Target, a DNA-directed RNA polymerase sigma-70 factor from Bacteroidota (possibly a single domain of it): MSSLGTLSDIELAIRLKSDDEPAFSEIYSRYWDKLYIMARKRLNDKREAEEVVQDIFSNLWRRRDRLELQKGFSHYFAAAVKFEVINRLARRARTGVVASADATGYSDIPDMATLHTLDFNELYARFQEAVNELPEKCRIVFHLKLEHGLSQKEISRQMDISEKTVEAHLAKARKKLRDDLGNISSFFL

Starting design, a 66-residue minibinder: DDDDDEEEEAALQRAKPSLEDAIEDAEEFLANGADPAGSMSEEELREVRRFLRQALQIVEALLKDR

Co-folded model of the target and the binder:
């Protein structure tokens, strides 16, 4: 029996700040499965979810002296999973933003993160161009649907056209966009 | 090819809730100022939110209505 198993999260956090490796192991044992489930819900990839959980615990240990635990580890870890997912997406975006400006230091690196980010900036530009090329009524229907969240009935009423005509405009817009953008699923896997 | 379209539609449908969740989380962090890992500045988080919103815009534009 580990006496650590009866300690509260806050008591474990105090020990963790004193470099108590058994306290870290107890936190790990309590929360690993829960973290994995939370990460798995946000990521559709087992390996990525495992990496998120490993990173969270690694960061917890590395930054233990600055830990401020207000409501226990459940709240801390729920926020940590959310932030780590955002951080992974941020690396894709931040690398692209820096690299697309011909930033120094990237001249000899053909890595996937750099290529993926350049593709996304190009993808978004192609998206904007395709929308601008839509016939006027298609573009208006498209914007009402996407930017204002109107239903087909609401668009039909607002533009004084049939719901079938709204559907036809939306179908035409989607076809144009799919034709112009190609298969984009790789950006979101 | 209809099979390719169905596979892309499924991938976009899976991506949509992940993007929505990430945007909500980014907005919550920006409003509360809390970052438990301390690894991203407010400016970086705003740029990521913009990227996520742009990505969601594209995904929603390509998804079929039901």
């Amino acid at each position: 029996m580990s006496s650590l198993g009866t300690l509260s999260d806050i008591e474990l956090a105090i020990r963790l700040k004193s470099d108590d490796e058994p306290a870290f192991s107890e936190i790990y044992s309590r929360y690993w499965d829960k973290l994995y489930i939370m990460a798995r819900k946000r990521l559709n990839d087992k390996r990525e979810a495992e990496e998120v959980v490993q990173d969270i615990f690694s960061n917890l240990w590395r930054r233990r002296d600055r830990l401020e635990l207000q409501k226990g580890f459940s709240h801390y870890f729920a926020a940590a999973v959310k932030f780590e997912v955002i951080n992974r997406l941020a690396r894709r975006a931040r690398t692209g933003v820096v690299a697309s400006a011909d930033a120094t230091g990237y001249s000899d690196i053909p890595d996937m993160a750099t290529l993926h980010t350049l593709d996304f900036n190009e993808l978004y530009a192609r998206f904007q161009e395709a929308v601008n090329e839509l016939p006027e009524k298609c573009r208006i229907v498209f914007h009402l649907k996407l930017e204002h969240g109107l239903s087909q009935k609401e668009i039909s009423r607002q533009m004084d056209i049939s719901e079938k005509t709204v559907e036809a405009h939306l179908a035409k817009a989607r076809k144009k966009l799919r034709d112009d953008l190609g298969n984009i699923s790789s950006f979101f896997l | 090819d209809d099979d390719d379209d169905e596979e892309e539609e499924a991938a976009l449908q899976r991506a949509k809730p992940s993007l929505e969740d990430a945007i909500e989380d980014a907005e919550e962090f920006l409003a509360n100022g809390a970052d438990p890992a301390g690894s991203m500045s407010e400016e970086e988080l705003r740029e990521v939110r913009r990227f996520l919103r742009q990505a969601l815009q594209i995904v929603e534009a390509l998804l079929k209505d039901r």

The site is mostly helical. One part of it runs along target Lys82, Phe83, Ile86 and Ala90, with Arg42 and Arg63 nearby. Another presents the nonpolar side chains of target Phe120, Tyr124, Phe127, Phe142, Leu177 and Phe188, bordered by the basic Lys145, Arg174 and Arg178. The binder lays two helices and their connecting loop across this surface.

All structures and binding effects described here are computed, not measured, and may be mistaken. Each variant is made from, and compared with, the reference, meaning the best design up to that point.

## Variant 1

The combination p.Gly38Glu + p.Ala61His + p.Asp65Ser is predicted to be very harmful. In the starting design, Gly38 of the binder's connecting loop only grazes target Arg63, while Ala61 of helix 2 sits against target Phe127 and Phe142. Binder Asp65, in the C-terminal tail, forms a salt bridge with target Lys145 and a hydrogen bond with Gln152.

The variant has no reliably modelled binding position, so its new contacts are unknown. Histidine may be too large and polar for the space beside the phenylalanines, and serine cannot keep a salt bridge, but the effects cannot be separated. The starting design remains the reference.

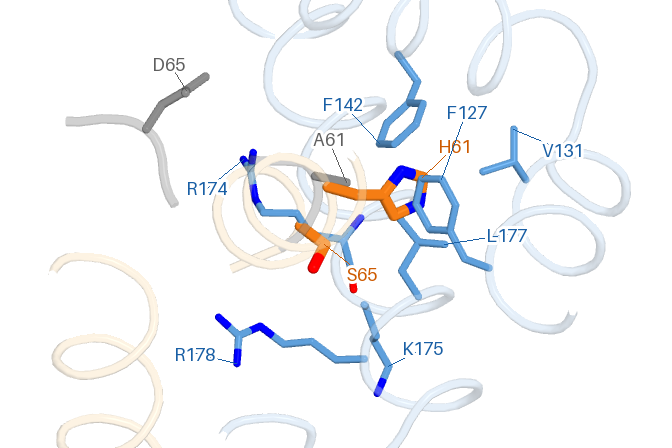
Binder p.Ala61His and p.Asp65Ser, laid onto the earlier design's pose near target Phe127, Phe142 and Arg174, with old side chains in gray, new ones in orange and target residues in blue. Each close-up shows one of several predicted models, with close polar atoms joined by dashes; some don't hold up in repeat predictions, and the text doesn't count them.

## Variant 2

A large harmful effect is predicted for p.Ser18Asn + p.Ala61Lys + p.Leu62Ser. In the reference, binder Ser18 of helix 1 hydrogen-bonds to the backbone of target Arg42. Binder Leu62, in helix 2, nestles among target Leu177, Arg178, Leu181 and Ile184, and its backbone hydrogen-bonds to Arg178.

No dependable complex emerges. Serine would remove most of the leucine's nonpolar surface, and lysine at binder position 61 would bring a long, charged side chain to an aromatic patch. Either could account for the loss, and none of the mutations is adopted.

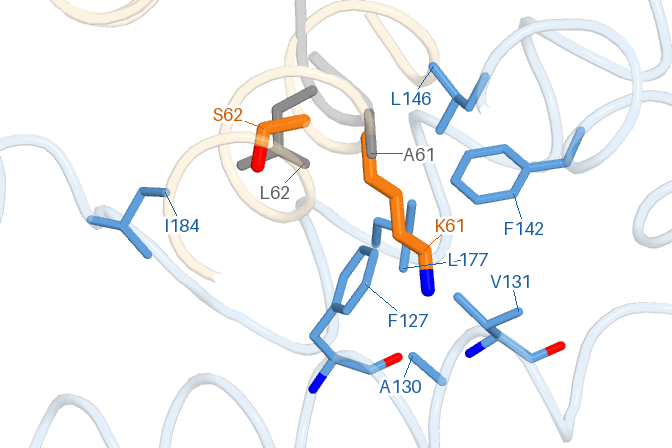
Binder p.Leu62Ser and p.Ala61Lys, overlaid on the earlier design's pose beside target Phe127, Phe142, Leu177 and Ile184.

## Variant 3

The single mutation p.Phe51Tyr is predicted to be helpful. In helix 2 of the binder, Phe51 lies against target Ala93 and Phe120. Tyrosine keeps the contact with Phe120 and reaches target Arg94. Elsewhere, binder Glu8 loses its salt bridge with target Arg178.

The position lies between nonpolar and charged target residues, which plausibly suits an aromatic ring with a polar tip. The hydroxyl forms no hydrogen bond to the target in this model, however, so the gain cannot be assigned to one. This variant becomes the reference.

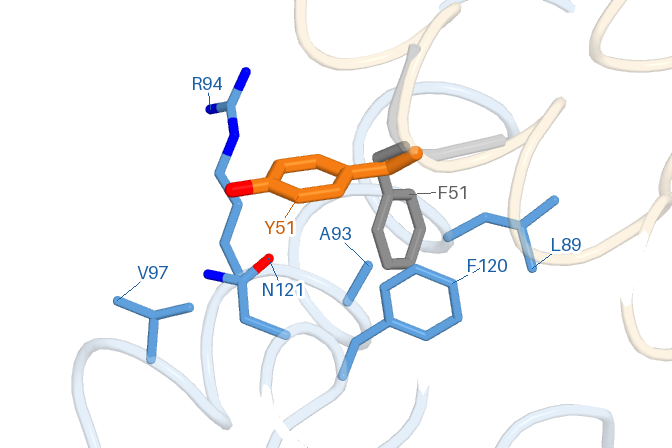
Binder p.Phe51Tyr with target Ala93, Arg94 and Phe120.

## Variant 4

Together, p.Asp5Glu + p.Ser39Asp + p.Lys64Ile are predicted to be helpful. Binder Asp5, early in helix 1, only brushes target Arg178, whereas the longer glutamate lies along it and forms a salt bridge with target Arg174. In the binder's loop, Ser39 is marginally in touch with target Arg63, Phe83 and Asn87. Aspartate there pairs with Arg63 and rests against Phe83. In the tail, Lys64 lies against target Arg174, and the isoleucine replacing it settles against target Phe142, Lys145 and Leu170.

Other contacts shift too. Binder Glu28 and Asp65 gain salt bridges with target Lys82 and Arg174, respectively, although binder Arg66 now sits near the like charge of Arg174. Binder Glu9 loses its salt bridge with target Arg178, and the backbones of binder Ala37 and Leu62 lose hydrogen bonds to target Arg63 and Arg178.

The improvement probably reflects better charge matching, added nonpolar contact or both, but no mutation can be credited individually. All three are carried into the new reference.

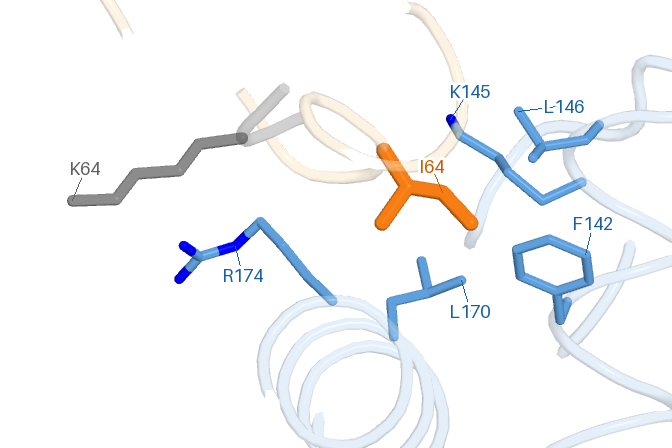
Binder p.Lys64Ile, with the old binder laid onto the new pose, near target Phe142, Lys145, Leu170 and Arg174.

## Variant 5

The mutation p.Ala34Thr is predicted to be harmless, with no clear gain. Ala34, in the binder's loop, has no persistent contact with the target, and threonine only skims target Phe83. Elsewhere, binder Leu19 and Val48 gain contacts with target Phe188 and Ile86, and binder Tyr51 hydrogen-bonds to the backbone of target Leu89. The position seems too peripheral for this small change to matter, and the reference is kept.

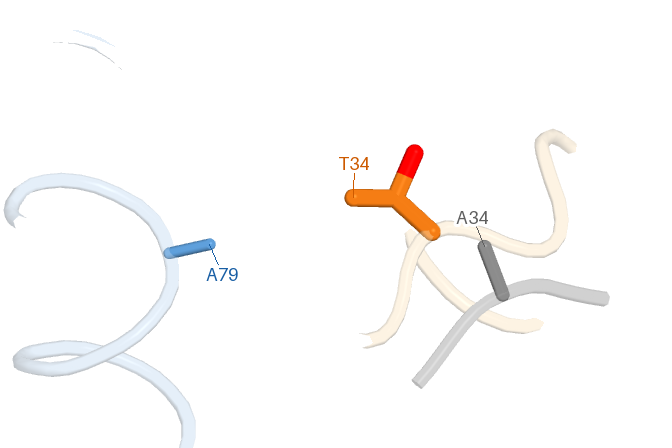
Binder p.Ala34Thr beside target Ala79.

## Variant 6

For p.Ser18Gln + p.Pro36Gln + p.Ala55Ser, the predicted effect is neutral. At binder position 18, glutamine moves the hydrogen bond from the backbone of target Arg42 to that of Leu43. Binder Pro36 makes no lasting contact in the reference, while Gln36 touches target Glu68 and hydrogen-bonds to its backbone. Ser55, in helix 2, meets target Phe188 as alanine does.

Binder Ala37 and Val48 also pick up contacts with target Tyr76 and Ile86. The exchanged and added contacts bring no net advantage, so the reference stands.

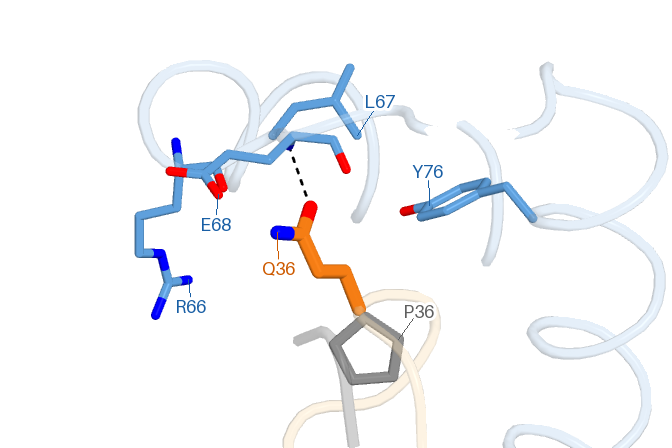
Binder p.Pro36Gln with target Leu67, Glu68 and Tyr76.

## Variant 7

The set p.Pro36Gln + p.Ala37Tyr + p.Ala55Ser is predicted to be harmless but no improvement. Binder Gln36 and Ser55 behave as in variant 6. Loop residue Ala37 has only a glancing contact with target Arg63. Tyrosine in its place spreads over target Asn59, Tyr76, Ala80, Phe83 and Glu84 and hydrogen-bonds to Asn59 and Glu84, while its backbone bonds to Arg63.

The contacts do not explain why this much larger footprint yields no predicted gain. The mutations are not retained.

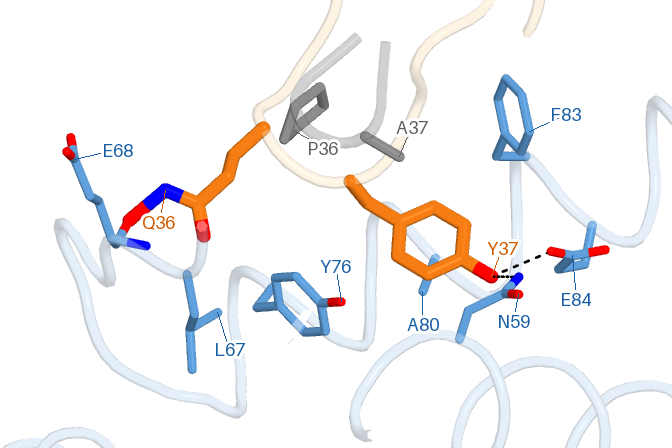
Binder p.Ala37Tyr and p.Pro36Gln among target Asn59, Glu68, Tyr76, Phe83 and Glu84.

## Variant 8

Little change is predicted from p.Gln13Arg + p.Ser18Gln + p.Gln54Lys. Neither glutamine nor arginine at binder position 13, in helix 1, engages the target consistently. Binder Gln18 again bonds to the backbone of target Leu43 in place of Arg42. In helix 2, Lys54 lies against target Phe120 and Tyr124, just as Gln54 does.

Binder Ala15 gains a contact with target Phe188 as Ala55 loses one, and binder Glu8 parts from target Asn183. The interface is largely preserved, and the reference is unchanged.

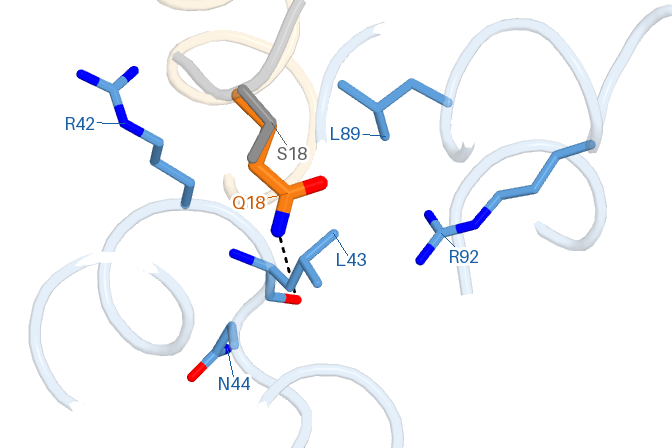
Binder p.Ser18Gln near target Arg42, Leu43 and Asn44.

## Variant 9

On its own, p.Gln54Lys is predicted to be neutral. Both binder side chains rest against target Phe120 and Tyr124, and no other contact changes. Glutamine and lysine each have a stretch of methylene groups, which may matter more to these rings than the polar end does. The reference keeps Gln54.

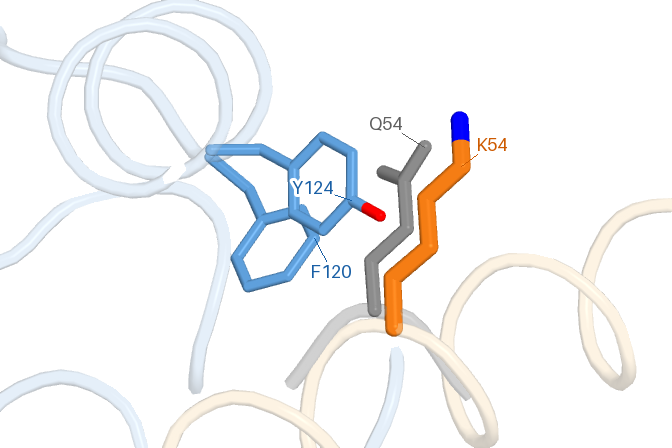
Binder p.Gln54Lys against target Phe120 and Tyr124.

## Variant 10

In isolation, p.Pro36Gln is predicted to be harmless, with no benefit. Here neither proline nor glutamine in the binder's loop holds a contact with the target, although binder Ala15 and Val48 gain contacts with target Phe188 and Ile86. The hydrogen bond to target Glu68 seen in variants 6 and 7 does not recur, which suggests that it is incidental. Pro36 stays.

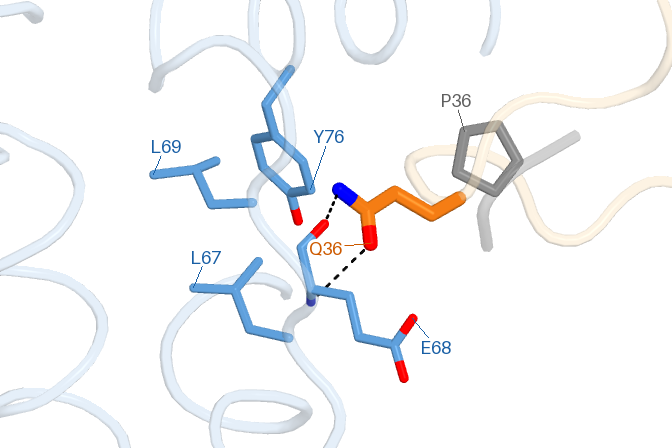
Binder p.Pro36Gln in the vicinity of target Leu67, Glu68 and Tyr76.

## Variant 11

The mutation p.Leu62Glu is predicted to be severely harmful. Binder Leu62 fits against target Leu177, Arg178 and Ile184 in the reference, and with glutamate the binder can no longer be placed with confidence.

Although target arginines lie close by, this spot appears to need a hydrophobic side chain. A carboxylate would have to shed water to enter it, with no assurance of reaching a charged partner. That reading also fits the serine in variant 2. Leu62 is retained.

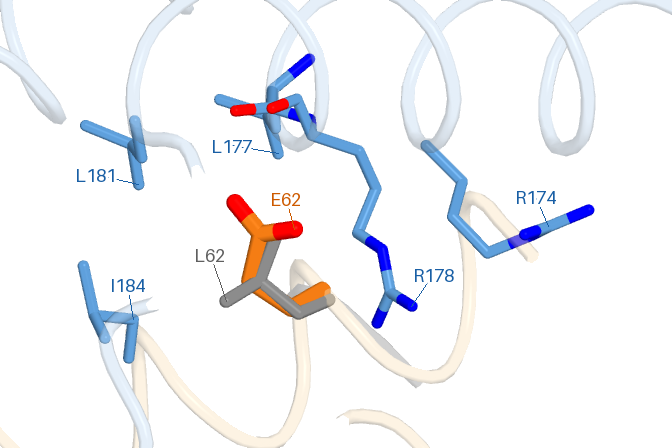
Binder p.Leu62Glu, laid onto the earlier design's pose among target Leu177, Arg178, Leu181 and Ile184.

## Variant 12

For p.Ala61Gly, the predicted effect is strongly harmful. The methyl group of binder Ala61 contacts target Phe127 and Phe142, and the variant lacking it gives no trustworthy model of the complex. Glycine both removes that contact and tends to destabilize helices.

Taken with the histidine and lysine of variants 1 and 2, which come with other mutations, this suggests a snug site for a small, nonpolar, helix-forming residue. The reference keeps alanine.

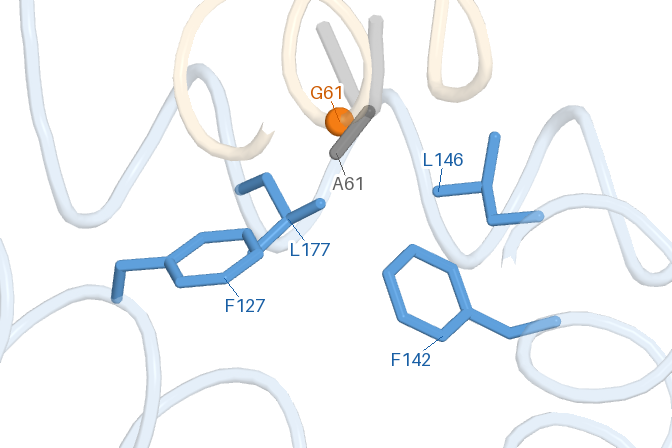
Binder p.Ala61Gly, superimposed on the earlier design's pose beside target Phe127 and Phe142.

## Variant 13

Jointly, p.Asp4Gln + p.Leu19Asp + p.Arg66Gln are predicted to be very harmful. In the reference, binder Asp4 has no regular target partner, Leu19 of helix 1 lightly touches target Phe188, and the terminal Arg66 lies against target Arg174 despite their like charges.

The variant's placement is too uncertain to reveal new contacts, and the old ones do not readily explain so large a loss. One possibility is that aspartate at position 19 puts a charge near Phe188 or disturbs the binder's own fold. The variant is set aside.

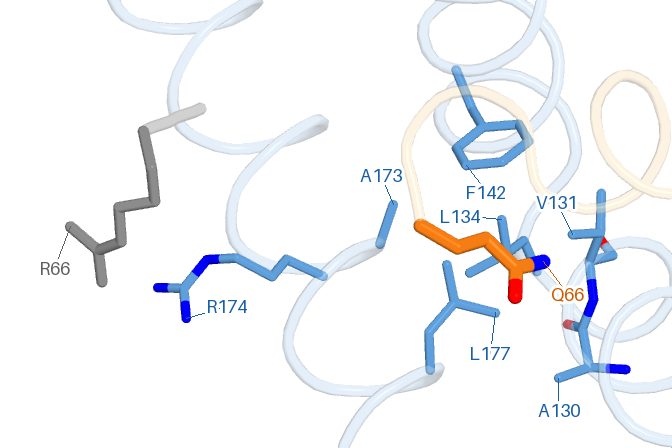
Binder p.Arg66Gln, laid onto the earlier design's pose near target Phe142, Arg174 and Leu177.

## Variant 14

The prediction for p.Leu12Phe + p.Ala22Arg + p.Asp65Glu is a strongly harmful effect. In helix 1 of the reference, Leu12 has no stable target contact and Ala22 just reaches target Ile86 and Leu89. Binder Asp65 contacts target Leu170 and forms a salt bridge with Arg174.

No convincing bound arrangement is found. Glutamate preserves the charge at position 65, whereas arginine at position 22 could crowd a nonpolar surface, but the cause remains unresolved. The reference is unaltered.

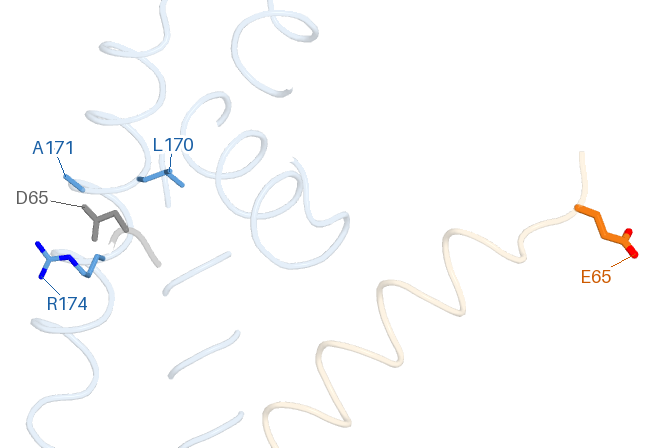
Binder p.Asp65Glu, overlaid on the earlier design's pose with target Leu170, Ala171 and Arg174.

## Variant 15

Combining p.Lys16Glu + p.Ala61Gly + p.Arg66Ala is predicted to be highly harmful. In the reference, Lys16 of helix 1 does not consistently touch the target, Ala61 meets target Phe127 and Phe142, and Arg66 adjoins target Arg174. The variant again lacks a reliable binding position.

Glycine at position 61 is enough for such a loss in variant 12, so little can be learned about the other mutations, except that they do not rescue it. None is carried forward.

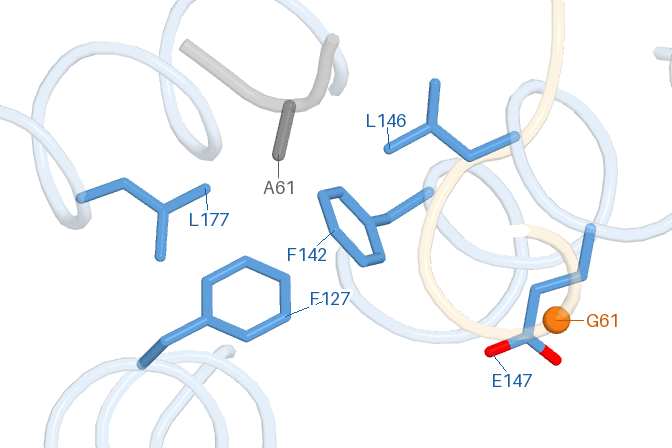
Binder p.Ala61Gly, placed on the earlier design's pose near target Phe127, Phe142 and Leu146.

## Variant 16

The combination p.Glu9Asp + p.Ser18Gly + p.Ala37Leu is predicted to be neutral. Binder Glu9, in helix 1, has no firm partner in the reference, while aspartate forms salt bridges with target Arg174 and Arg178. Gly18 gives up the hydrogen bond to the backbone of target Arg42 and only grazes Arg42 and Leu89. Leu37 trades alanine's faint contact with target Arg63 for contacts with target Tyr76, Ala80 and Phe83.

Binder Ala15 and Leu19 also engage target Phe188, and Ala15 reaches target Leu189. Gains and losses may cancel, or these positions may simply matter little. The reference is kept.

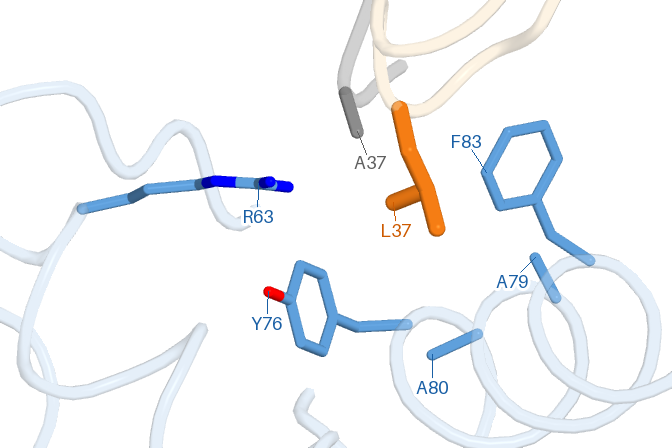
Binder p.Ala37Leu with target Tyr76, Ala80 and Phe83.

## Final design

The best design overall is variant 4, which differs from the start by p.Asp5Glu + p.Ser39Asp + p.Phe51Tyr + p.Lys64Ile. It is predicted to bind better than the starting design, and its interface is modelled with confidence.

Final sequence: DDDDEEEEEAALQRAKPSLEDAIEDAEEFLANGADPAGDMSEEELREVRRYLRQALQIVEALLIDR

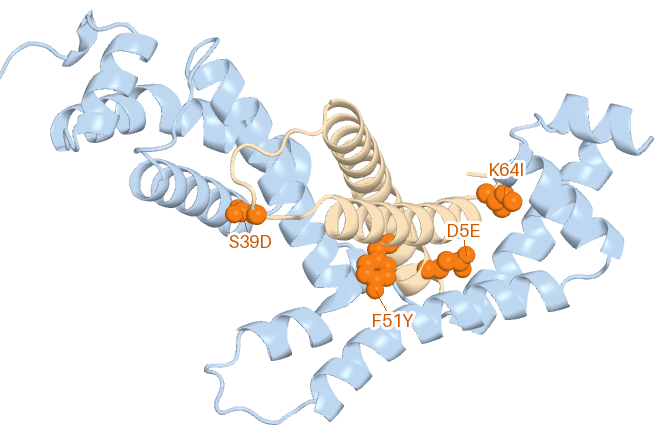
The whole final complex, with the target in pale blue, the binder in pale orange and the side chains that differ from the start as orange spheres.

## What the predictions favor

The predictions favor a largely nonpolar face on binder helix 2. The clearest preferences are for a small alanine at position 61, against target Phe127 and Phe142, and a hydrophobic leucine at position 62, against target Leu177 and Ile184. Tyrosine is preferred to phenylalanine at position 51, between target Arg94 and Phe120. Binder Ile58, Val59 and Phe29 also cover nonpolar target surface, though no variant tests them.

Around this core, the favored design sets acidic side chains against basic ones: binder Glu5 and Asp65 with target Arg174, Asp25 with Arg42, Glu28 with Lys82, and Asp39 with Arg63. It also places a hydrophobic Ile64 by target Phe142 and Leu170. The support for Glu5, Asp39 and Ile64 applies to them as a group.

Binder positions 18, 34, 36, 37, 54 and 55 accept alternatives without predicted gain, even where contacts are added. The predictions argue most directly against glycine at position 61 and glutamate at position 62. From combined mutations alone, they also suggest avoiding bulky polar residues at position 61, serine at position 62, and charges at positions 19 and 22.